# Redesigning an antibody against the Cdc25 phosphatase Ibp1

The target is the Cdc25 phosphatase Ibp1 from Dimargaritaceae: MTSSAYITEYIDHDELARLVRDPSNVPGKDYLVIDVRTDDYAGGHIPHGLNVPAHQFRDFVPYILTNYATVPLFVVHCALSQVRGPKSARILREILADRAPTGPDAVKPQVKVLRGGITQWVQEYRNDAQLIAEFDHELWDGERDY

The starting antibody Fv, numbered sequentially along each chain: VH: QVQLQESGPGLVKPSETLSLTCTVSGFSGSDLLYHWVRQAPGKGLEWLGVIDSDGDTNYNTPFTSRLTISVDTSKNQFSLKLSSVTAADTAVYYCARVDPLANSHWGQGTLVTVSS VL: EIVLTQSPDFQSVTPKEKVTITCRASQSLFNNAHWYQQKPDQSPKLLIKHATQLMSGIPSRFSGSGSGTDFTLTINSLEAEDAATYYCQQLLQAPVTFGQGTKLEIK

A model of the two together, with the target as the first chain:
Amino acid sequence: MTSSAYITEYIDHDELARLVRDPSNVPGKDYLVIDVRTDDYAGGHIPHGLNVPAHQFRDFVPYILTNYATVPLFVVHCALSQVRGPKSARILREILADRAPTGPDAVKPQVKVLRGGITQWVQEYRNDAQLIAEFDHELWDGERDY
Amino acid sequence: QVQLQESGPGLVKPSETLSLTCTVSGFSGSDLLYHWVRQAPGKGLEWLGVIDSDGDTNYNTPFTSRLTISVDTSKNQFSLKLSSVTAADTAVYYCARVDPLANSHWGQGTLVTVSS
Amino acid sequence: EIVLTQSPDFQSVTPKEKVTITCRASQSLFNNAHWYQQKPDQSPKLLIKHATQLMSGIPSRFSGSGSGTDFTLTINSLEAEDAATYYCQQLLQAPVTFGQGTKLEIK
């Protein structure tokens, strides 16, 4: 298979919200959210994650592998999870696949894209301080002239 | 107000490459997505793909081998190339911008006819 | 791929009547369903975003409802100018998809 062999795996916002709310799930140990937004990062983000701009993502993967080697779930997203999120997730999956041990006790981390990105997350959780850090309602409210 | 306008040849021969350009009043923010959508005569809307201002793309599966979308922010343009066209590619082609609030702005559309 | 199925495909309606158009998604969209109006030889025009949010400048006779997999566009008192084809759309994931369209004509 060609590009279709990299079919994006998704996690929905309600499942991720359950992970983030549960104090027994430690960010950076049990899961890690990686936000690949760039100049559009301001206005609110999922707490305790990393912001790794998408255009720098491939170069940053060695840091992820060194500092988060045992994390079983990576959740990657951008604004809408249509372009930057899926691309970054594929890069991470490719590199993990190249390095994964093949023994009987090998653990392969999952890499999933947050469906709908931060945009859908804000639609659902904008009033929940456990799920959004540094929220700026003016960036998300109403129509704005660009 | 953002404005988008499609331009390019209205007639393309079978097996050749359909090439269109969308001129945008400006590119801003990496969270703005620029789409190509087409509509065959009498048919519904068909999404082709999307590009951001950094040039990263995502294409609809049937088109992955034939479609190239590119951006030139210095010219305020993004473009579409569809190779190996047939009569089935005859359609009105739209460019559109979608923002993080789900607002959209569309070009007026351009008819491309694939005919000998 | 998320498939959107609209009903009906076509409806001939009398002015002042209430019209409903449905959109069913093959998987949950949560509230990520958007409605477009397209008149002959024109670009699609966004009417409603996120299932229920009426766009600025769109008449209040238009409304949207639903969540999950079932969504409805309602025109409470049809005007002659509302003759058009209507599409639902999701932006939740790529590929972006549209319903097949519902054509409304004035009787």
């Amino acid at each position: 298979m060609t590009s279709s062999a990299y079919i994006t795996e998704y996690i929905d916002h309600d499942e991720l919200a359950r992970l983030v709310r549960d104090p027994s799930n430690v960010p950076g140990k049990d899961y890690l959210v990686i936000d690949v937004r760039t100049d559009d990062y301001a206005g609110g983000h999922i707490p305790h994650g990393l912001n790794v701009p998408a255009h720098q993502f491939r170069d940053f993967v060695p840091y992820i592998l060194t500092n988060y080697a045992t994390v079983p779930l990576f959740v990657v997203h951008c604004a809408l999870s249509q372009v930057r999120g899926p691309k970054s997730a594929r890069i991470l999956r490719e590199i993990l696949a190249d390095r994964a041990p093949t023994g009987p006790d090998a653990v392969k981390p999952q890499v999933k894209v947050l469906r709908g990105g931060i945009t859908q997350w804000v639609q659902e959780y904008r009033n929940d301080a456990q799920l959004i850090a540094e929220f700026d309602h003016e960036l998300w409210d109403g129509e704005r002239d660009y | 107000q953002v404005q988008l306008q499609e331009s390019g040849p209205g007639l393309v021969k079978p097996s050749e490459t359909l090439s269109l350009t969308c001129t945008v009043s400006g590119f801003s923010g990496s969270d703005l997505l620029y789409h190509w959508v087409r509509q065959a005569p009498g048919k519904g809307l068909e999404w082709l793909g999307v590009i951001d201002s950094d040039g990263d793309t995502n294409y609809n599966t049937p088109f992955t081998s034939r479609l190239t979308i590119s951006v030139d922010t210095s010219k305020n343009q993004f473009s579409l190339k569809l190779s190996s066209v047939t009569a089935a590619d005859t359609a009105v082609y739209y460019c559109a911008r979608v923002d993080p609030l789900a607002n959209s702005h569309w070009g007026q559309g351009t008819l491309v006819t694939v005919s000998s | 791929e998320i498939v959107l199925t609209q009903s009906p495909d076509f409806q001939s309606v009398t002015p002042k009547e209430k019209v409903t158009i449905t959109c069913r998604a093959s998987q949950s969209l949560f509230n990520n369903a958007h409605w477009y109006q397209q008149k002959p030889d024109q670009s699609p025009k966004l009417l409603i975003k996120h299932a229920t949010q009426l766009m600025s400048g769109i008449p209040s006779r238009f409304s949207g409802s639903g969540s999950g997999t079932d969504f409805t566009l309602t025109i409470n008192s049809l005007e002659a100018e509302d003759a058009a084809t209507y599409y639902c759309q999701q932006l939740l994931q790529a590929p972006v998809t549209f319903g097949q369209g519902t054509k409304l004509e004035i009787k």

Every structure and binding outcome here is predicted by computation, not measured.

## Step 1: Heavy-chain leucine 32 to tyrosine, light-chain leucine 91 to phenylalanine

Problem: Do aromatic rings in CDR-H1 and CDR-L3 improve the starting design, our first template?

Solution: The pair is predicted to weaken binding and is dropped. Light-chain Phe91 gains contact with target Leu80, but heavy-chain Tyr32 only grazes target Tyr146, where leucine sat snugly. Hydrogen bonds to target Asp39, Arg84 and Gly116 disappear, perhaps outweighing new ones elsewhere.

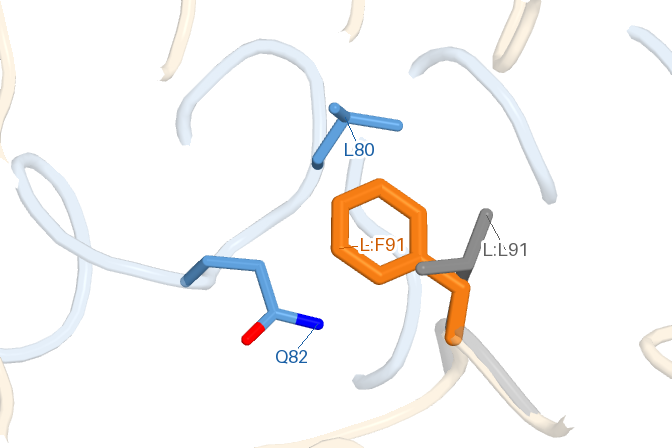
Light-chain leucine 91 to phenylalanine, with the old side chain gray, the new one orange, and target Leu80 and Gln82 blue. Only one of the repeated predictions is pictured each time, with dashes for its possible hydrogen bonds; only those that persist from model to model count as bonds in the text.

## Step 2: Heavy-chain serine 28 to proline, light-chain serine 56 to threonine

Problem: What comes of replacing serines in CDR-H1 and CDR-L2?

Solution: Predicted binding hardly moves, so the template stays. Heavy-chain position 28 trades a faint touch on target Tyr146 for one on Asp39, and light-chain position 56 makes no lasting contact either way.

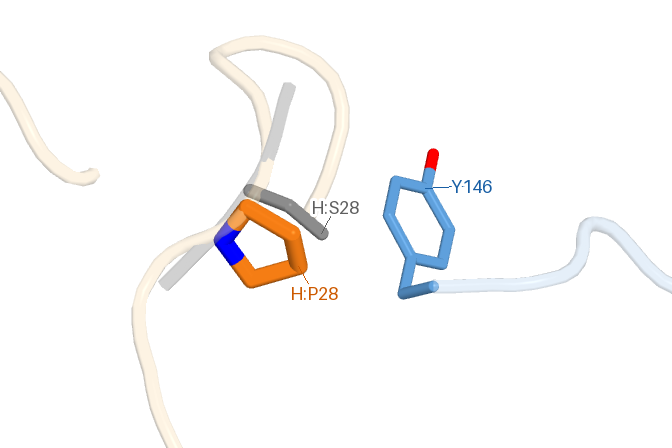
Heavy-chain serine 28 to proline, with target Tyr146.

## Step 3: Heavy-chain proline 100 to phenylalanine, light-chain alanine 94 to proline

Problem: How does a design with an aromatic ring in CDR-H3 and another proline in CDR-L3 fare?

Solution: It comes out ahead in the prediction and becomes the template. Where heavy-chain Pro100 skimmed the surface, Phe100 rests against target Leu139 and Trp140, and its backbone hydrogen-bonds to Thr119. Light-chain Pro94 settles against target Gln82, which alanine only brushed. Covering the hydrophobic patch plausibly helps, though either substitution could be responsible.

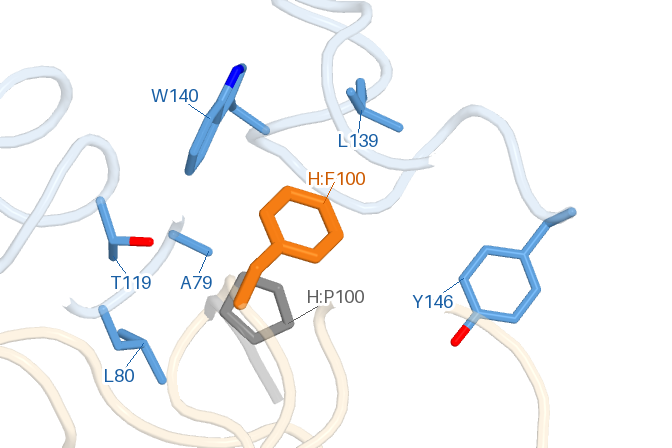
Heavy-chain proline 100 to phenylalanine, with target Thr119, Leu139 and Trp140.

## Step 4: Light-chain glutamine 93 to glutamate

Problem: Does a negative charge suit this CDR-L3 position?

Solution: The prediction is about level, and glutamine stays. Both residues lie against target Tyr10 and Arg115, and glutamate turns the hydrogen bond with Arg115 into a salt bridge. The cost of stripping water from the charges may cancel the gain.

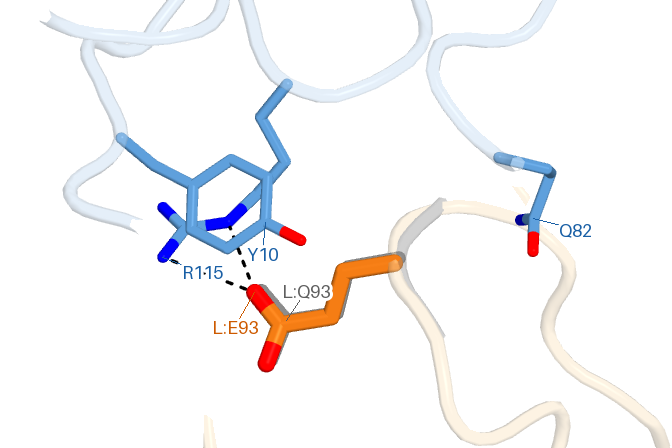
Light-chain glutamine 93 to glutamate, with target Tyr10 and Arg115.

## Step 5: Heavy-chain aspartate 52 to arginine and serine 53 to threonine

Problem: What happens when CDR-H2 takes a charge reversal and an extra methyl group?

Solution: Binding is predicted to weaken sharply, and both substitutions are discarded. Heavy-chain Asp52 lightly touched target Val83 and Arg84. Arginine presses against both, bringing two positive charges together, while heavy-chain Leu33 and Val50 lose their hold on target Val83. Repulsion and crowding are likely causes, since heavy-chain position 53 has no stable contact before or after.

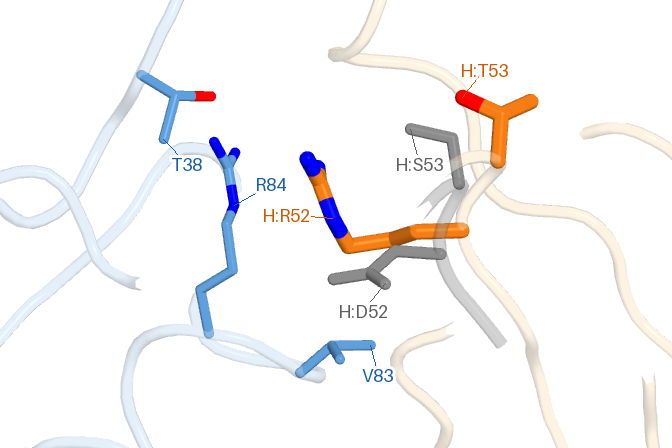
Heavy-chain aspartate 52 to arginine and serine 53 to threonine, with target Val83 and Arg84.

## Step 6: Light-chain asparagine 31 to serine

Problem: Does a shorter polar side chain in CDR-L1 matter?

Solution: Modelled binding is much the same, so the template stands. Asparagine hydrogen-bonds to target Gln120 and Gln123, and serine to Gln120 and Glu124, apparently an even trade.

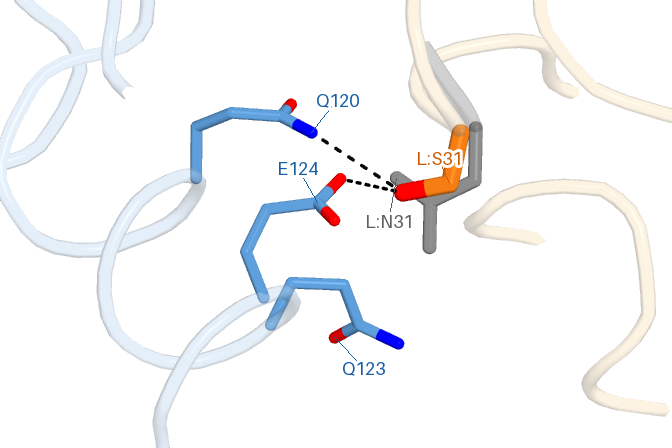
Light-chain asparagine 31 to serine, with target Gln120, Gln123 and Glu124.

## Step 7: Heavy-chain valine 50 to glycine

Problem: What does removing this CDR-H2 side chain do?

Solution: It makes little difference to predicted binding, and valine is retained. Its contact with target Val83 vanishes, as do some CDR-H1 contacts with target Thr38, Asp39 and Asp40. Heavy-chain Val98 now meets target Leu80, but the contacts do not clearly explain the tie.

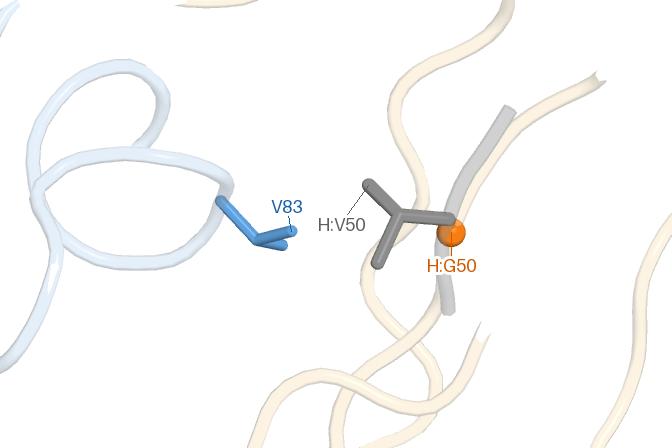
Heavy-chain valine 50 to glycine, with target Val83.

## Step 8: Heavy-chain aspartate 54 to asparagine

Problem: Is a neutral amide preferable to an acid here in CDR-H2?

Solution: The substitution is predicted to impair binding and is set aside. Neither residue holds a target contact, and the binder even gains a salt bridge to target Arg144 elsewhere, so the contacts leave this result unexplained.

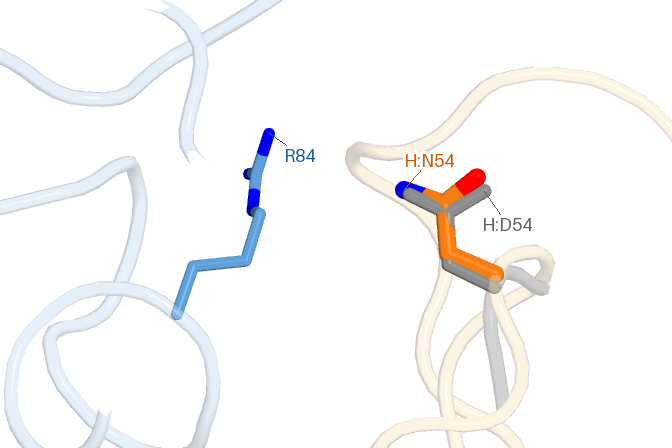
Heavy-chain aspartate 54 to asparagine, with target Arg84.

## Step 9: Heavy-chain serine 30 to leucine and aspartate 31 to glycine

Problem: How does CDR-H1 do with these two polar side chains replaced?

Solution: The pair is predicted to strengthen binding and joins the template. Heavy-chain Ser30 hydrogen-bonded to target Thr38 and Asp39, whereas leucine leans on Asp39 and Tyr146. Heavy-chain Asp31 sat against the like-charged target Asp40, which glycine scarcely reaches. Relieved repulsion, new nonpolar contact or both may account for the gain.

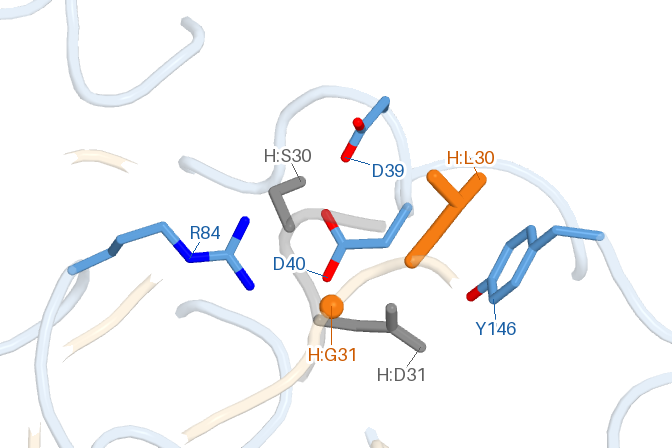
Heavy-chain serine 30 to leucine and aspartate 31 to glycine, with the old binder overlaid on the new pose beside target Asp39, Asp40 and Tyr146.

## Step 10: Heavy-chain leucine 30 to valine and leucine 33 to tyrosine

Problem: What if one CDR-H1 leucine shrinks while another grows?

Solution: This design falls behind in the prediction, and both leucines stay. Heavy-chain Val30 keeps contact with target Asp39 and Tyr146 and adds Asp40. Heavy-chain Tyr33 retains target Leu80 and Val83, exchanges Gln82 for Ala79, and hydrogen-bonds to Arg84. These richer contacts reveal neither the cause nor which substitution is responsible.

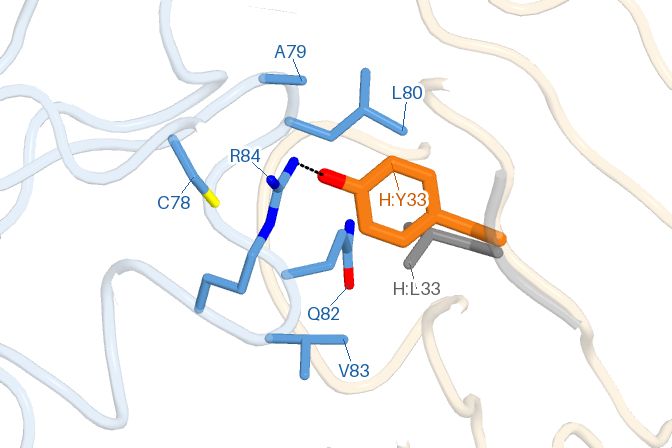
Heavy-chain leucine 33 to tyrosine, with target Ala79, Leu80, Gln82, Val83 and Arg84.

## Step 11: Heavy-chain phenylalanine 100 to tyrosine

Problem: Does this CDR-H3 ring benefit from a hydroxyl group?

Solution: The two designs roughly tie in the prediction, leaving phenylalanine in place. Both rings cover target Leu139, Trp140 and Tyr146. Tyrosine adds a hydrogen bond to the Leu139 backbone, which may merely replace one with water.

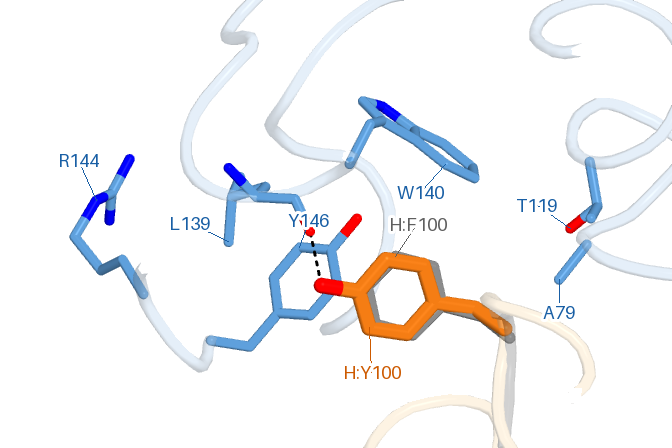
Heavy-chain phenylalanine 100 to tyrosine, with target Leu139, Trp140 and Tyr146.

## Step 12: Heavy-chain phenylalanine 100 to lysine, light-chain asparagine 32 to aspartate

Problem: What do new charges in CDR-H3 and CDR-L1 bring?

Solution: They are predicted to impair binding severely, and neither is kept. Lysine still reaches target Trp140 but gives up Leu139, Tyr146 and the backbone hydrogen bond to Thr119. Light-chain Asp32 loses asparagine's hydrogen bond to target Gln120. A charged side chain probably suits the hydrophobic patch poorly, though both substitutions may contribute.

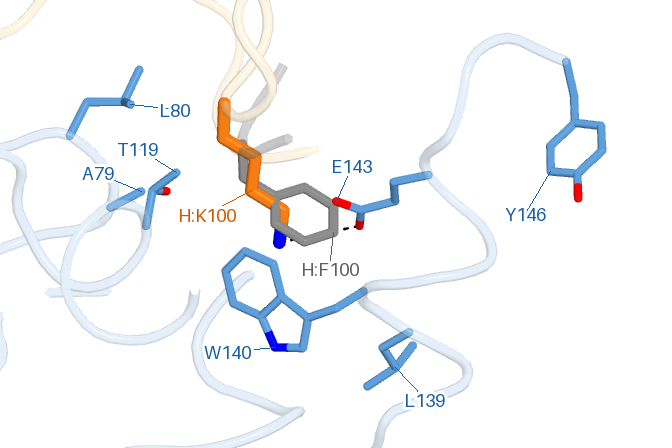
Heavy-chain phenylalanine 100 to lysine, with target Thr119, Leu139, Trp140 and Tyr146.

## Step 13: Heavy-chain leucine 30 to isoleucine

Problem: Does it matter where this CDR-H1 side chain branches?

Solution: Computed binding holds steady, and the template is unchanged. Isoleucine stays against target Asp39 but loses Tyr146, suggesting that this particular contact is dispensable.

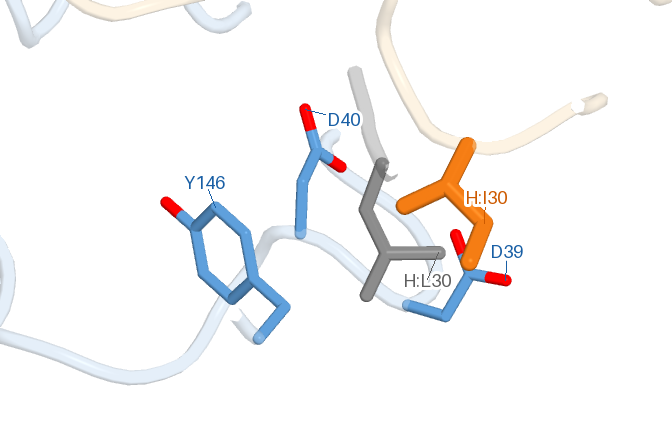
Heavy-chain leucine 30 to isoleucine, with target Asp39 and Tyr146.

## Step 14: Heavy-chain leucine 101 to arginine

Problem: How does a long, positive side chain fare at this CDR-H3 position?

Solution: Arginine is predicted to improve binding and enters the template. It preserves leucine's contact with target Trp140, adds Tyr146, and hydrogen-bonds to the backbone of Gly142 and Arg144. Its hydrocarbon stem seems to do leucine's job while its tip reaches polar partners. Elsewhere, heavy-chain Val2 gains contact with target Asp145.

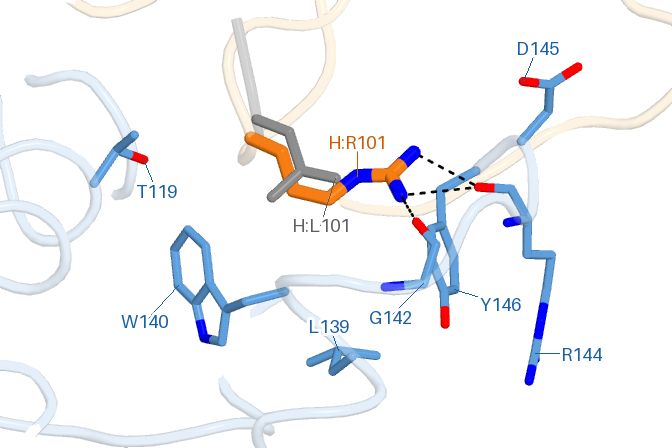
Heavy-chain leucine 101 to arginine, with target Trp140, Gly142, Arg144 and Tyr146.

## Step 15: Heavy-chain leucine 30 to tryptophan

Problem: What does a much larger side chain do in CDR-H1?

Solution: Predicted binding is essentially unchanged, so leucine remains. Tryptophan keeps target Asp39, Asp40 and Tyr146, adds Ala42 and Leu139, and hydrogen-bonds to Asp39 through its own backbone. The contacts do not show why this wider reach earns nothing.

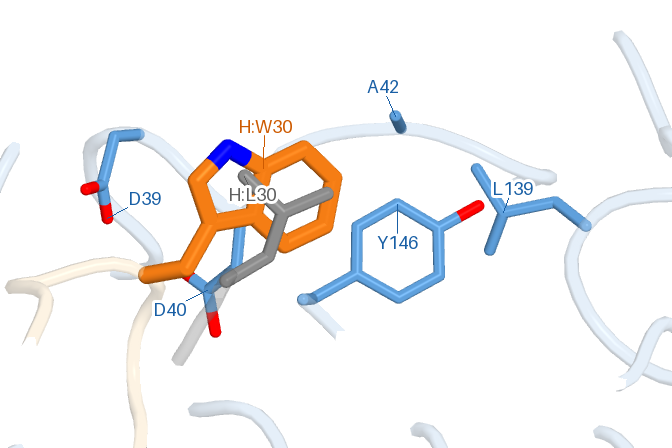
Heavy-chain leucine 30 to tryptophan, with target Asp39, Asp40, Ala42, Leu139 and Tyr146.

## The final design

The best design carries heavy-chain Leu30, Gly31, Phe100 and Arg101 with light-chain Pro94. It comes out far ahead of the start in the prediction, with a confidently modelled interface.

Its sequence: VH: QVQLQESGPGLVKPSETLSLTCTVSGFSGLGLLYHWVRQAPGKGLEWLGVIDSDGDTNYNTPFTSRLTISVDTSKNQFSLKLSSVTAADTAVYYCARVDFRANSHWGQGTLVTVSS VL: EIVLTQSPDFQSVTPKEKVTITCRASQSLFNNAHWYQQKPDQSPKLLIKHATQLMSGIPSRFSGSGSGTDFTLTINSLEAEDAATYYCQQLLQPPVTFGQGTKLEIK

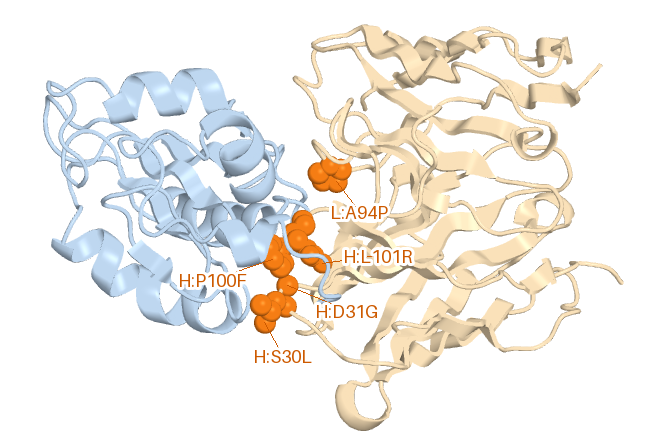
The final complex, with the target pale blue, the binder pale orange, and side chains that differ from the start as orange spheres.

## What Ibp1 wants from a binder

The predictions favor a CDR-H3 that covers target Leu139, Trp140 and Tyr146, with phenylalanine or tyrosine at heavy-chain position 100 and arginine at 101. That arginine is the only gain traced to a single substitution. Near target Asp39 and Asp40, they favor glycine at heavy-chain position 31 paired with a hydrophobic residue at 30, where leucine, isoleucine and tryptophan perform alike.

Around target Leu80, Gln82 and Val83, the preferred design has heavy-chain Leu33 and light-chain Pro94. Neutral polar residues at light-chain positions 31 and 32 supply hydrogen bonds to target Gln120, while glutamine or glutamate at light-chain position 93 serves target Arg115.

The predictions argue against neutralizing heavy-chain Asp54. Paired substitutions also caution against positive charge at heavy-chain positions 52 and 100, an acid at light-chain position 32, and aromatic replacements for heavy-chain Leu32, heavy-chain Leu33 or light-chain Leu91. Extra contacts alone do not ensure stronger predicted binding.